A surface that mixes nonpolar and charged side chains poses a double problem: a binder must cover the nonpolar groups while leaving the charges either paired or in water. The site on this TIGR03067 domain-containing protein from Streptomyces was of that kind, with valines and leucine lying among histidines, arginines and acidic residues on strands and adjoining loops.

Target sequence: MSAVGMLAGAAAVAALMSAPAASASPGDDKPVSLLGTWTGERQVISSANGFFEGPVSLQVTEQQDRTFKGLTRYVTSGGVRVEKTVVGAFTPHRSVMAGSNDEGVYTFELVHRDVLEYCYTEHGGDASVTSCGKLVRNHR

Starting minibinder, 75 residues: SSLYEQLLLALSSRDTREFFRQYFQGGLEAAKRYAISRNPSWARFFPPEGIREMEENFAELTDEDYEYFYGRYRR

Predicted complex (target, then binder):
Amino acid sequence: MSAVGMLAGAAAVAALMSAPAASASPGDDKPVSLLGTWTGERQVISSANGFFEGPVSLQVTEQQDRTFKGLTRYVTSGGVRVEKTVVGAFTPHRSVMAGSNDEGVYTFELVHRDVLEYCYTEHGGDASVTSCGKLVRNHR
Amino acid sequence: SSLYEQLLLALSSRDTREFFRQYFQGGLEAAKRYAISRNPSWARFFPPEGIREMEENFAELTDEDYEYFYGRYRR
Repeated sequence: MSAVGMLAGAAAVAALMSAPAASASPGDDKPVSLLGTWTGERQVISSANGFFEGPVSLQVTEQQDRTFKGLTRYVTSGGVRVEKTVVGAFTPHRSVMAGSNDEGVYTFELVHRDVLEYCYTEHGGDASVTSCGKLVRNHR
Repeated sequence: SSLYEQLLLALSSRDTREFFRQYFQGGLEAAKRYAISRNPSWARFFPPEGIREMEENFAELTDEDYEYFYGRYRR
């Protein structure tokens, strides 16, 4: 309980409330850490397979300043589990990111430290696919 | 998935912004009250286990995080 520097740990909310003046400088460009596993549901439209939904996850395994690498995992319309490497980078705006894998491109947006929205598009292969979803991270 | 994750999945973007605004102004109790006022069924996210999960995940949120995502000038 209080082993977390006690009151600080259990009362982290109170500590945050007691420092109303923003301690962070606007000039600090350090991007938010994306490390961890983000899970949620995606909605998909495929020119070959129609409309469907399914679970999706993003595991960010490495981050170096504004760039990051991870694994996406999802289930196809036919029930097949897929895992693919994804790479990405923050825009200078820091809450919006772009990414790619060997077949398509992502856009991401952090709407909260632990809430990430994305869209993904494949084009130019056998089918056109667009998928969007909302992912959440259990940081702790 | 955990109750913390289920809550975050359920909140719209607007509700997420206001939930965390309430959290920074009045703590988890205020945020919980806001969430339940928006949808009474969301009370299911706040049993003791859910409260513990939220406290653990929110413990390191800072004023900088709040300003970065919701900024008091972006209302």

All structures and outcomes here were computed, and none was confirmed by experiment.

In the starting model, the binder's first helix lay along target Val115, Lys134, Val136 and Asn138. Binder Phe20, Leu61, Phe69 and Tyr70 gathered around target His112, and binder Asp65 formed a salt bridge with target Arg113.

In the first trial, Phe24Val/Asp63Glu/Tyr70Phe lost to the starting design on predicted affinity. Binder Tyr70 had hydrogen-bonded to target His112, and phenylalanine lacks the hydroxyl for such a bond. The other two positions had no steady target contact. The variant could not be placed reliably on the target, so the cause remained uncertain.

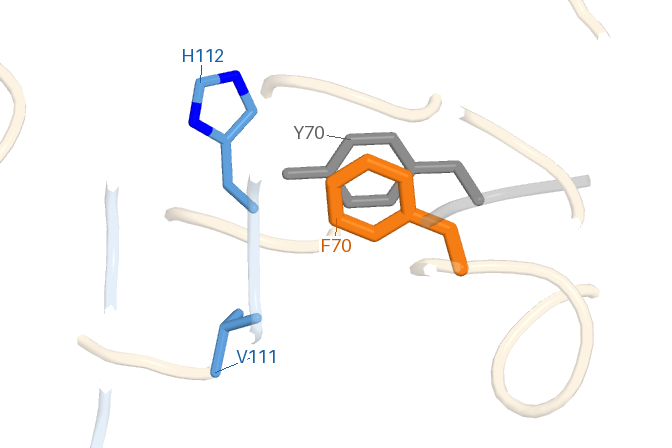
Tyr70Phe beside target Val111 and His112, with the old side chain gray, the new one orange and target residues blue. Throughout, dashed lines are the polar contacts of just the one model drawn; the discussion ignores those that don't recur across predictions.

For binding, Glu5Thr/Ala59Val/Asp65Trp was predicted to be detrimental. Binder Glu5 had rested on target Val136 and Asn138, and binder Asp65 had paired with target Arg113. No dependable pose emerged, but shortening the first side chain and removing the charge of the second were both plausible costs.

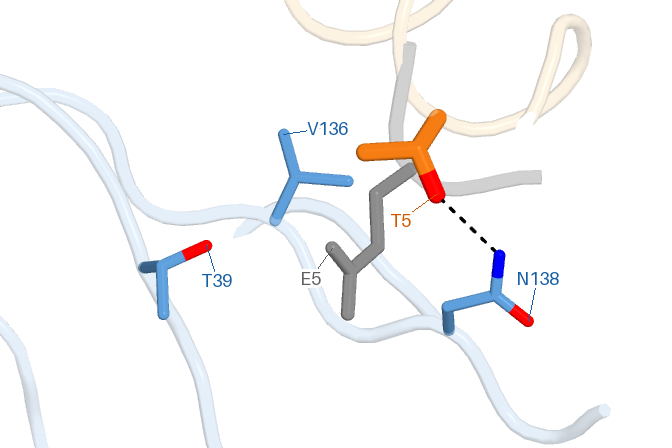
Glu5Thr near target Thr39, Val136 and Asn138.

Under Leu61Trp/Tyr68Phe, computed affinity moved downward. Binder Leu61 had touched target His112, while binder Tyr68 had lain against target Val32 and hydrogen-bonded to the backbone of target Arg94 and Ser95. The swaps added bulk and removed a hydroxyl, but the model was too uncertain to show the consequences.

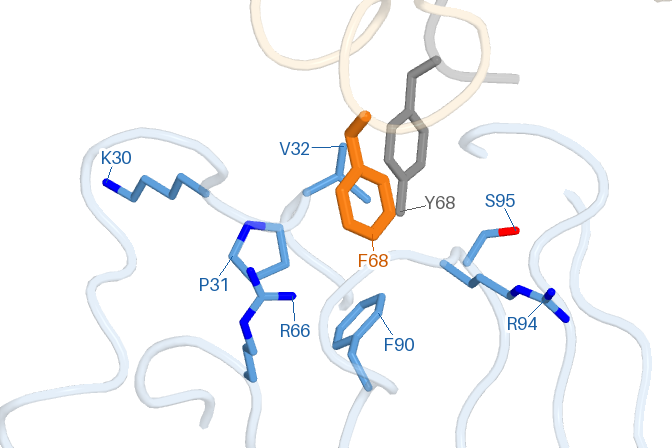
Tyr68Phe among target residues including Val32, Arg94 and Ser95.

Glu5Tyr/Gly26Tyr/Tyr70Thr was expected to bind more loosely than the best design so far, still the starting one. With no trustworthy pose, one possible explanation was that threonine was too short to reach target His112 as binder Tyr70 had. The trial also put a bulky ring where binder Glu5 had met target Val136.

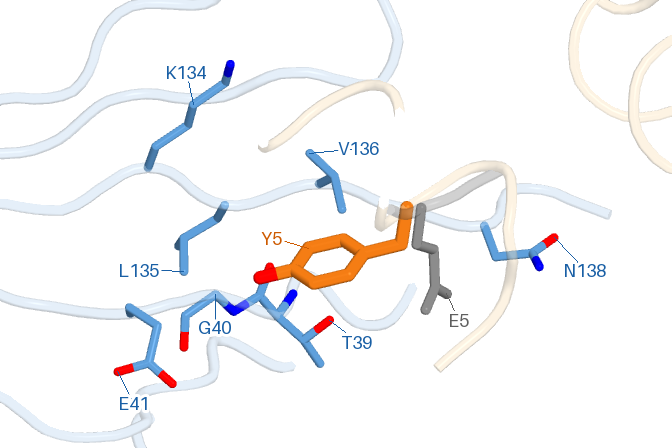
Glu5Tyr, laid onto the earlier pose, near target Thr39, Val136 and Asn138.

With the same reference, Leu8Ile/Phe20Ser/Glu60Trp/Thr62Met was computed to be worse. Binder Leu8 had sat against target Val115, binder Phe20 against target His112, and the backbone of binder Glu60 had bonded to target Arg113. Several parts of the interface changed together, and the variant's position was unresolved.

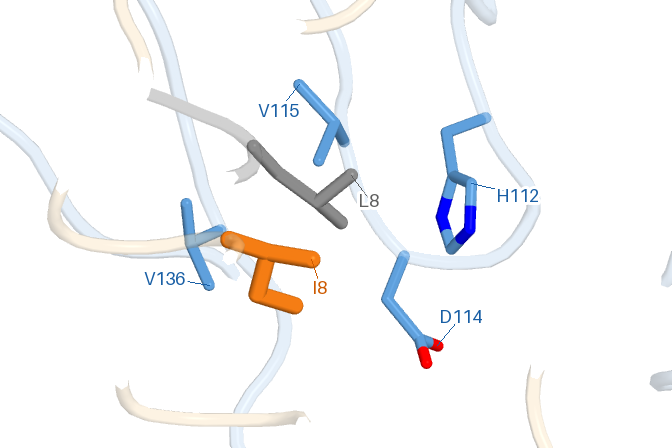
Leu8Ile near target His112, Asp114, Val115 and Val136.

Against the best design so far, Tyr23Leu/Gln25Glu/Glu60Ser lost on modelled affinity. Of these binder residues, only Glu60 had a steady contact, made through backbone atoms that serine also has. The old contacts did not explain the result, and new ones could not be assigned.

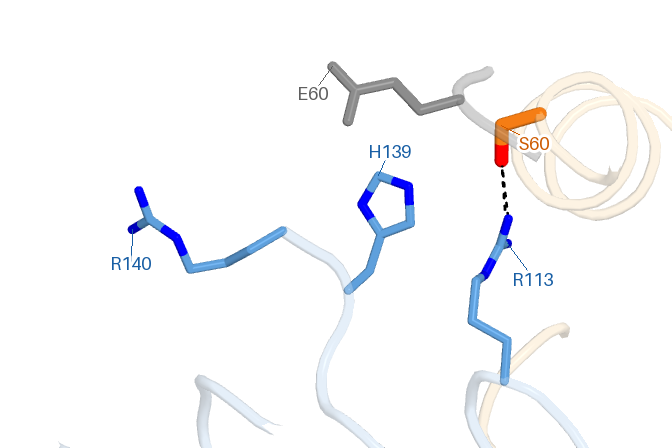
Glu60Ser near target Arg113, His139 and Arg140.

For predicted binding, Leu9Ala/Asn57Ile/Leu61Trp/Arg74Tyr was beneficial, and these swaps were carried forward. Binder Ile57 settled against target His139, which the asparagine had only grazed. Binder Trp61 spread from target His112 onto Arg113, as suits a broad ring able to lie against flat, nitrogen-rich groups. Binder Tyr74 gained a hydrogen bond to the backbone of target Val111, while binder Ala9 gave up leucine's packing but kept its backbone bond to target Lys134.

The pose shifted, bringing binder Tyr4 and Glu5 to target His139 and breaking the hydrogen bonds of binder Glu60 and Tyr70. Leu61Trp had also appeared in a losing trial, so the gain could be credited only to the combination.

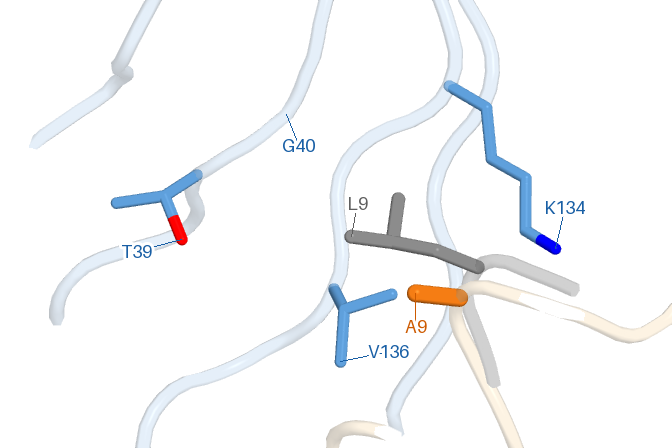
Leu9Ala near target Thr39, Gly40, Lys134 and Val136.

Under Glu5Leu/Glu64Tyr/Tyr73Val/Tyr74Asn, the predicted affinity of this new design fell. Binder Glu5 and Tyr74 had bonded to the target backbone at His139 and Val111, and binder Tyr73 had leaned on target Ser95. Leucine's side chain cannot hydrogen-bond and asparagine has less reach than tyrosine, so those links may have broken, though no reliable pose showed it.

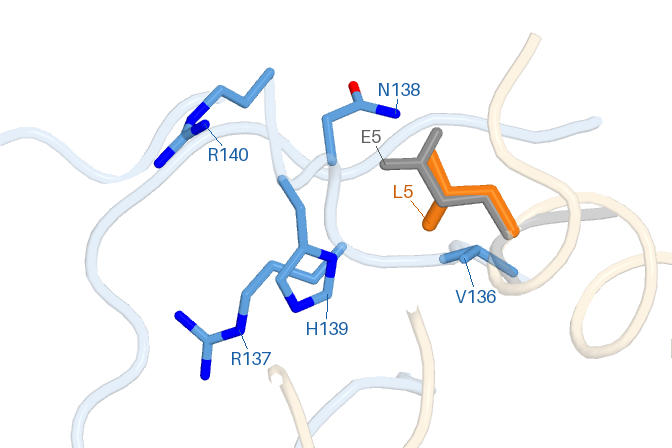
Glu5Leu, laid onto the earlier pose, beside target Val136 through Arg140.

Tyr4His/Ile57Ser/Tyr68Ile/Tyr73Thr was expected to bind far more loosely than the best design so far. Binder Tyr4 and Ile57 had covered target His139, with Tyr4 also bonding to target Asp114, while binder Tyr68 and Tyr73 had covered target Val32, Arg94 and Ser95. Every replacement was smaller, which suggested thinner packing on both patches, although the complex was poorly defined.

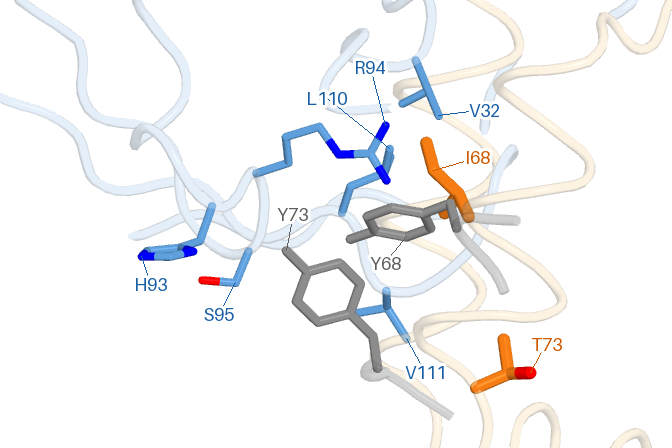
Tyr73Thr and Tyr68Ile, laid onto the earlier pose, near target Val32, Arg94 and Ser95.

Compared with the best design so far, Asp65His/Phe69Tyr came out worse in the prediction. Both binder residues had engaged target Arg113, and Phe69 had also touched target His112. Histidine offers no negative charge for the salt bridge, and tyrosine adds a hydroxyl that needs room and a partner. Either could have mattered, and no clear pose separated them.

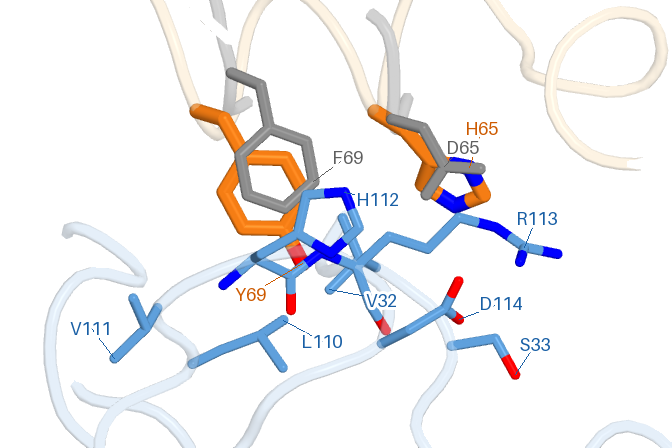
Phe69Tyr and Asp65His, laid onto the earlier pose, near target Val32, His112 and Arg113.

The Ser1Glu/Tyr23Leu/Trp61Asp/Tyr68Phe variant lost to the best design so far on computed affinity. Binder Trp61 had covered target His112 and Arg113, and binder Tyr68 had met target Val32 and Arg94. The new arrangement was uncertain, but a small aspartate seemed unlikely to replace the indole's surface, even beside an arginine.

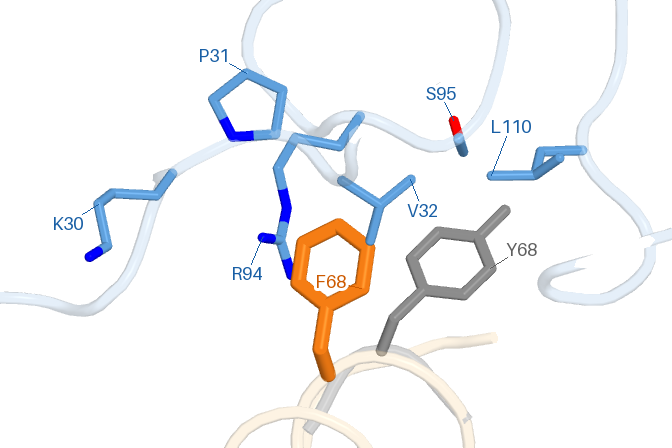
Tyr68Phe, laid onto the earlier pose, near target Pro31, Val32, Arg94 and Leu110.

For binding, Pro47Thr/Tyr68Phe/Arg72Pro was predicted to be strongly beneficial, and it became the best design so far. In a shifted pose, binder Phe68 lay against target Pro31, Val32 and Leu110, a nonpolar setting suited to a ring without a hydroxyl. Binder Thr16 reached target Val111, binder Tyr74 reached target Ser95, and binder Tyr70 recovered its bond to target His112.

Binder positions 47 and 72 had no steady target contact before or after, but removing and adding proline may have altered the shape of their loops. Tyr68Phe had been part of two losing trials, so its value may have depended on the accompanying swaps.

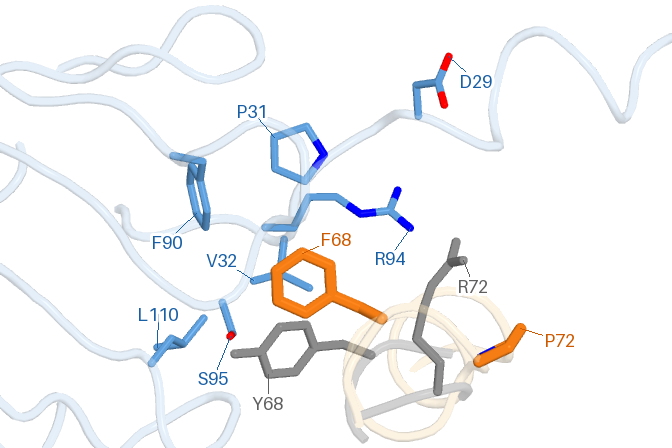
Tyr68Phe and Arg72Pro with target residues including Pro31, Val32 and Leu110.

Under Glu5Arg/Phe69Asp, modelled affinity dropped sharply. Binder Phe69 had nestled among target Val32, Leu110, Val111, His112 and Arg113, whereas the aspartate made no lasting contact. As the pose shifted, binder Arg5 formed hydrogen bonds to target Thr39 and Asn138 and to the target backbone at Val136 and Arg137. The likeliest reading was that these polar gains could not repay the loss of a well-enclosed ring.

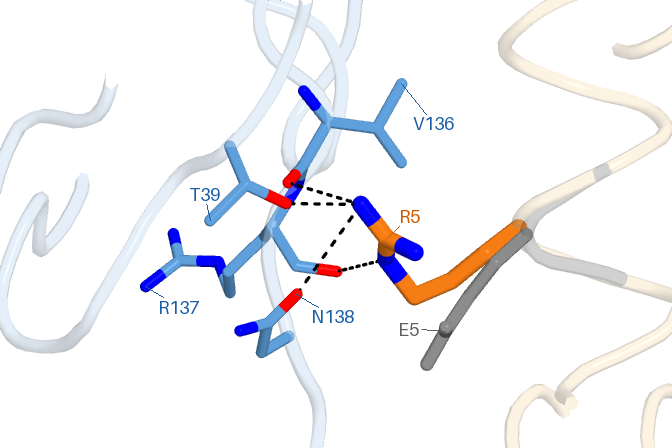
Glu5Arg, with the old binder laid onto the new pose, near target Thr39, Val136, Arg137 and Asn138.

Glu5Asp/Ile57Val/Phe68Leu was expected to bind much more loosely than the best design so far. Each swap kept the acidic or nonpolar character but shrank a side chain that had touched the target, at Val136 and Asn138, at His139, and around Val32, respectively. No convincing pose was found, but the result suggested that reach mattered as well as chemical class.

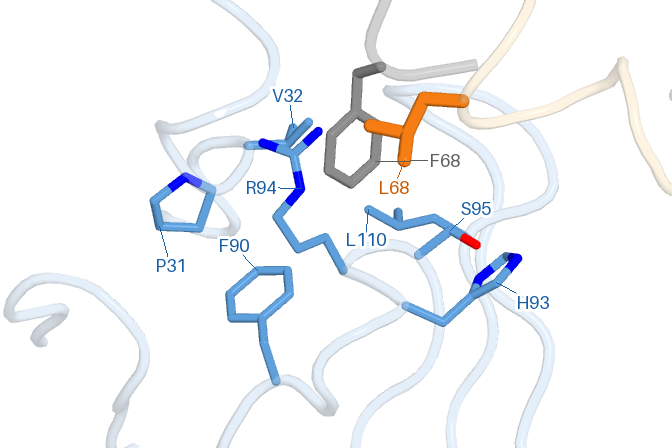
Phe68Leu among target residues including Pro31, Val32 and Leu110.

Set against the best design so far, Arg17Val/Asp65Ala was computed to be far worse. Binder Arg17 had formed a salt bridge with target Glu109 and bonded to the backbone of target Val111, while binder Asp65 had paired with target Arg113. Small nonpolar side chains can make none of these bonds, a probable cause even without a settled pose.

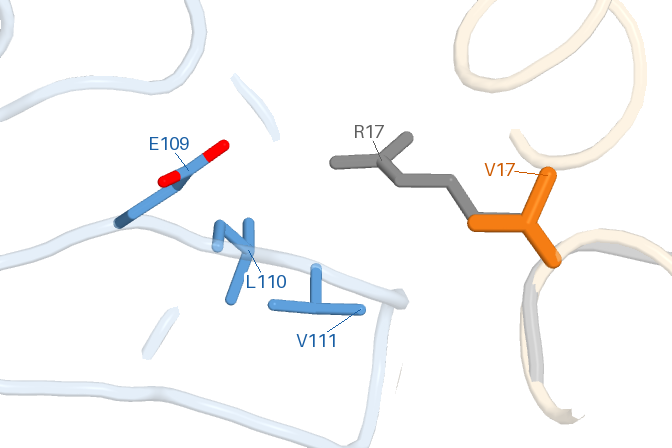
Arg17Val beside target Glu109, Leu110 and Val111.

The Ser13Tyr/Thr16Trp variant lost heavily to the best design so far on predicted affinity. Both small binder residues had fitted against target Val111, and Ser13 had hydrogen-bonded to target Glu117. Large rings may have crowded this close approach, although the model gave no firm placement.

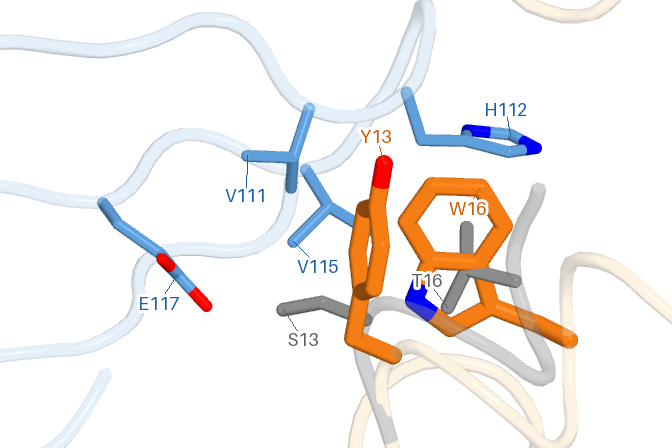
Thr16Trp and Ser13Tyr near target Val111, His112, Val115 and Glu117.

For modelled binding, Phe20Ser/Arg75Gln was beneficial, and both swaps were kept. Binder Ser20 hydrogen-bonded to target His112, whose imidazole the phenylalanine had only pressed against. Binder Thr16 moved from target Val111 onto that histidine, and binder Tyr70 lost its bond to it. Binder Gln75 merely brushed target His93 and Ser95. The contacts pointed toward the serine, but it was never tested alone and had earlier belonged to a losing set.

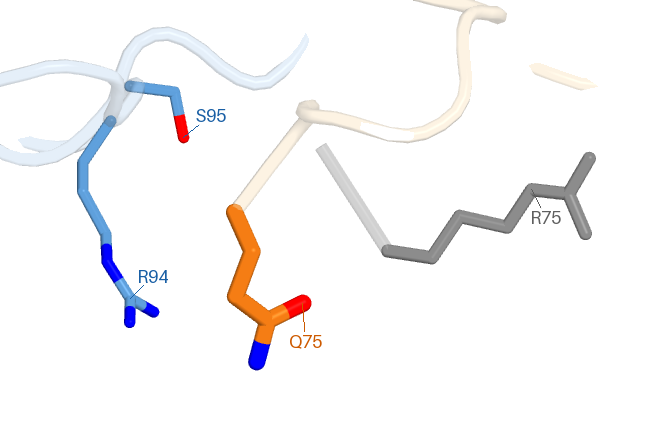
Arg75Gln, with the old binder laid onto the new pose, near target Arg94 and Ser95.

Under Ala10Leu/Arg17Lys/Asp65Pro/Phe69Asp, predicted affinity fell steeply. The swaps replaced binder Arg17, which had held target Val111, and removed both the acid paired with target Arg113 and the ring beside it. Proline may also have distorted the binder's sixth helix. The pose was indeterminate, and no single swap could be blamed.

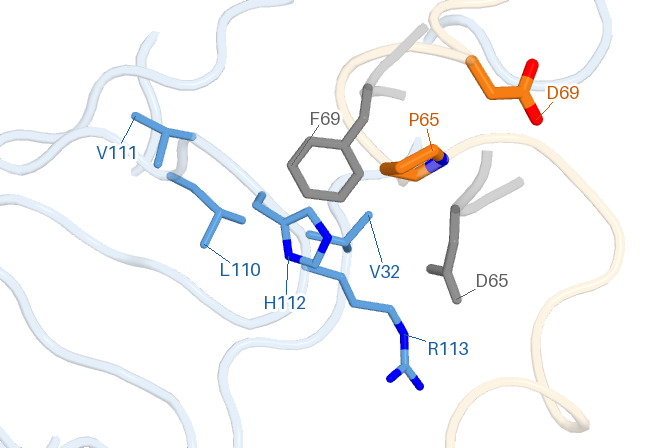
Phe69Asp and Asp65Pro, laid onto the earlier pose, near target Val32 and Leu110 through Arg113.

The best design overall therefore carried Leu9Ala/Phe20Ser/Pro47Thr/Asn57Ile/Leu61Trp/Tyr68Phe/Arg72Pro/Arg74Tyr/Arg75Gln. Its interface was modelled with confidence, and its predicted binding was far better than that of the start.

Final sequence: SSLYEQLLAALSSRDTREFSRQYFQGGLEAAKRYAISRNPSWARFFTPEGIREMEEIFAEWTDEDYEFFYGPYYQ

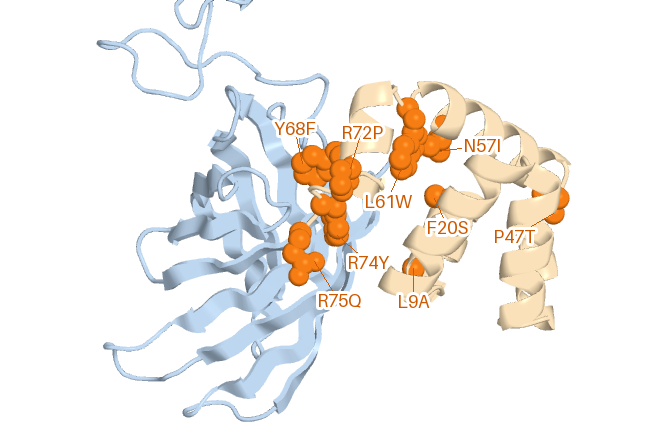
The final complex, with the target pale blue, the binder pale orange and side chains that differ from the start as orange spheres.

The predictions favored a binder that laid aromatic rings over target Val32 and the stretch from Leu110 to Arg113, using Trp61, Phe68 and Phe69. Around these rings they favored matched polar partners: binder Asp65 for target Arg113, binder Arg17 and Tyr74 for the target backbone at Val111 and Leu110, and small hydroxyl-bearing residues at binder positions 13, 16 and 20 for target Glu117 and His112. On the other flank, binder Tyr4, Glu5 and Ile57 gathered around target His139, while the binder backbone at positions 8, 9 and 11 held target Lys134.

The predictions disfavored variants that removed the acid at binder position 65, put a charge at 61 or 69, shrank 57 and 68, enlarged 13 and 16, or replaced Glu5. Because swaps always came in groups, these preferences remained inferences about individual positions. Together they favored keeping the aromatic packing intact and arranging hydrogen bonds around it.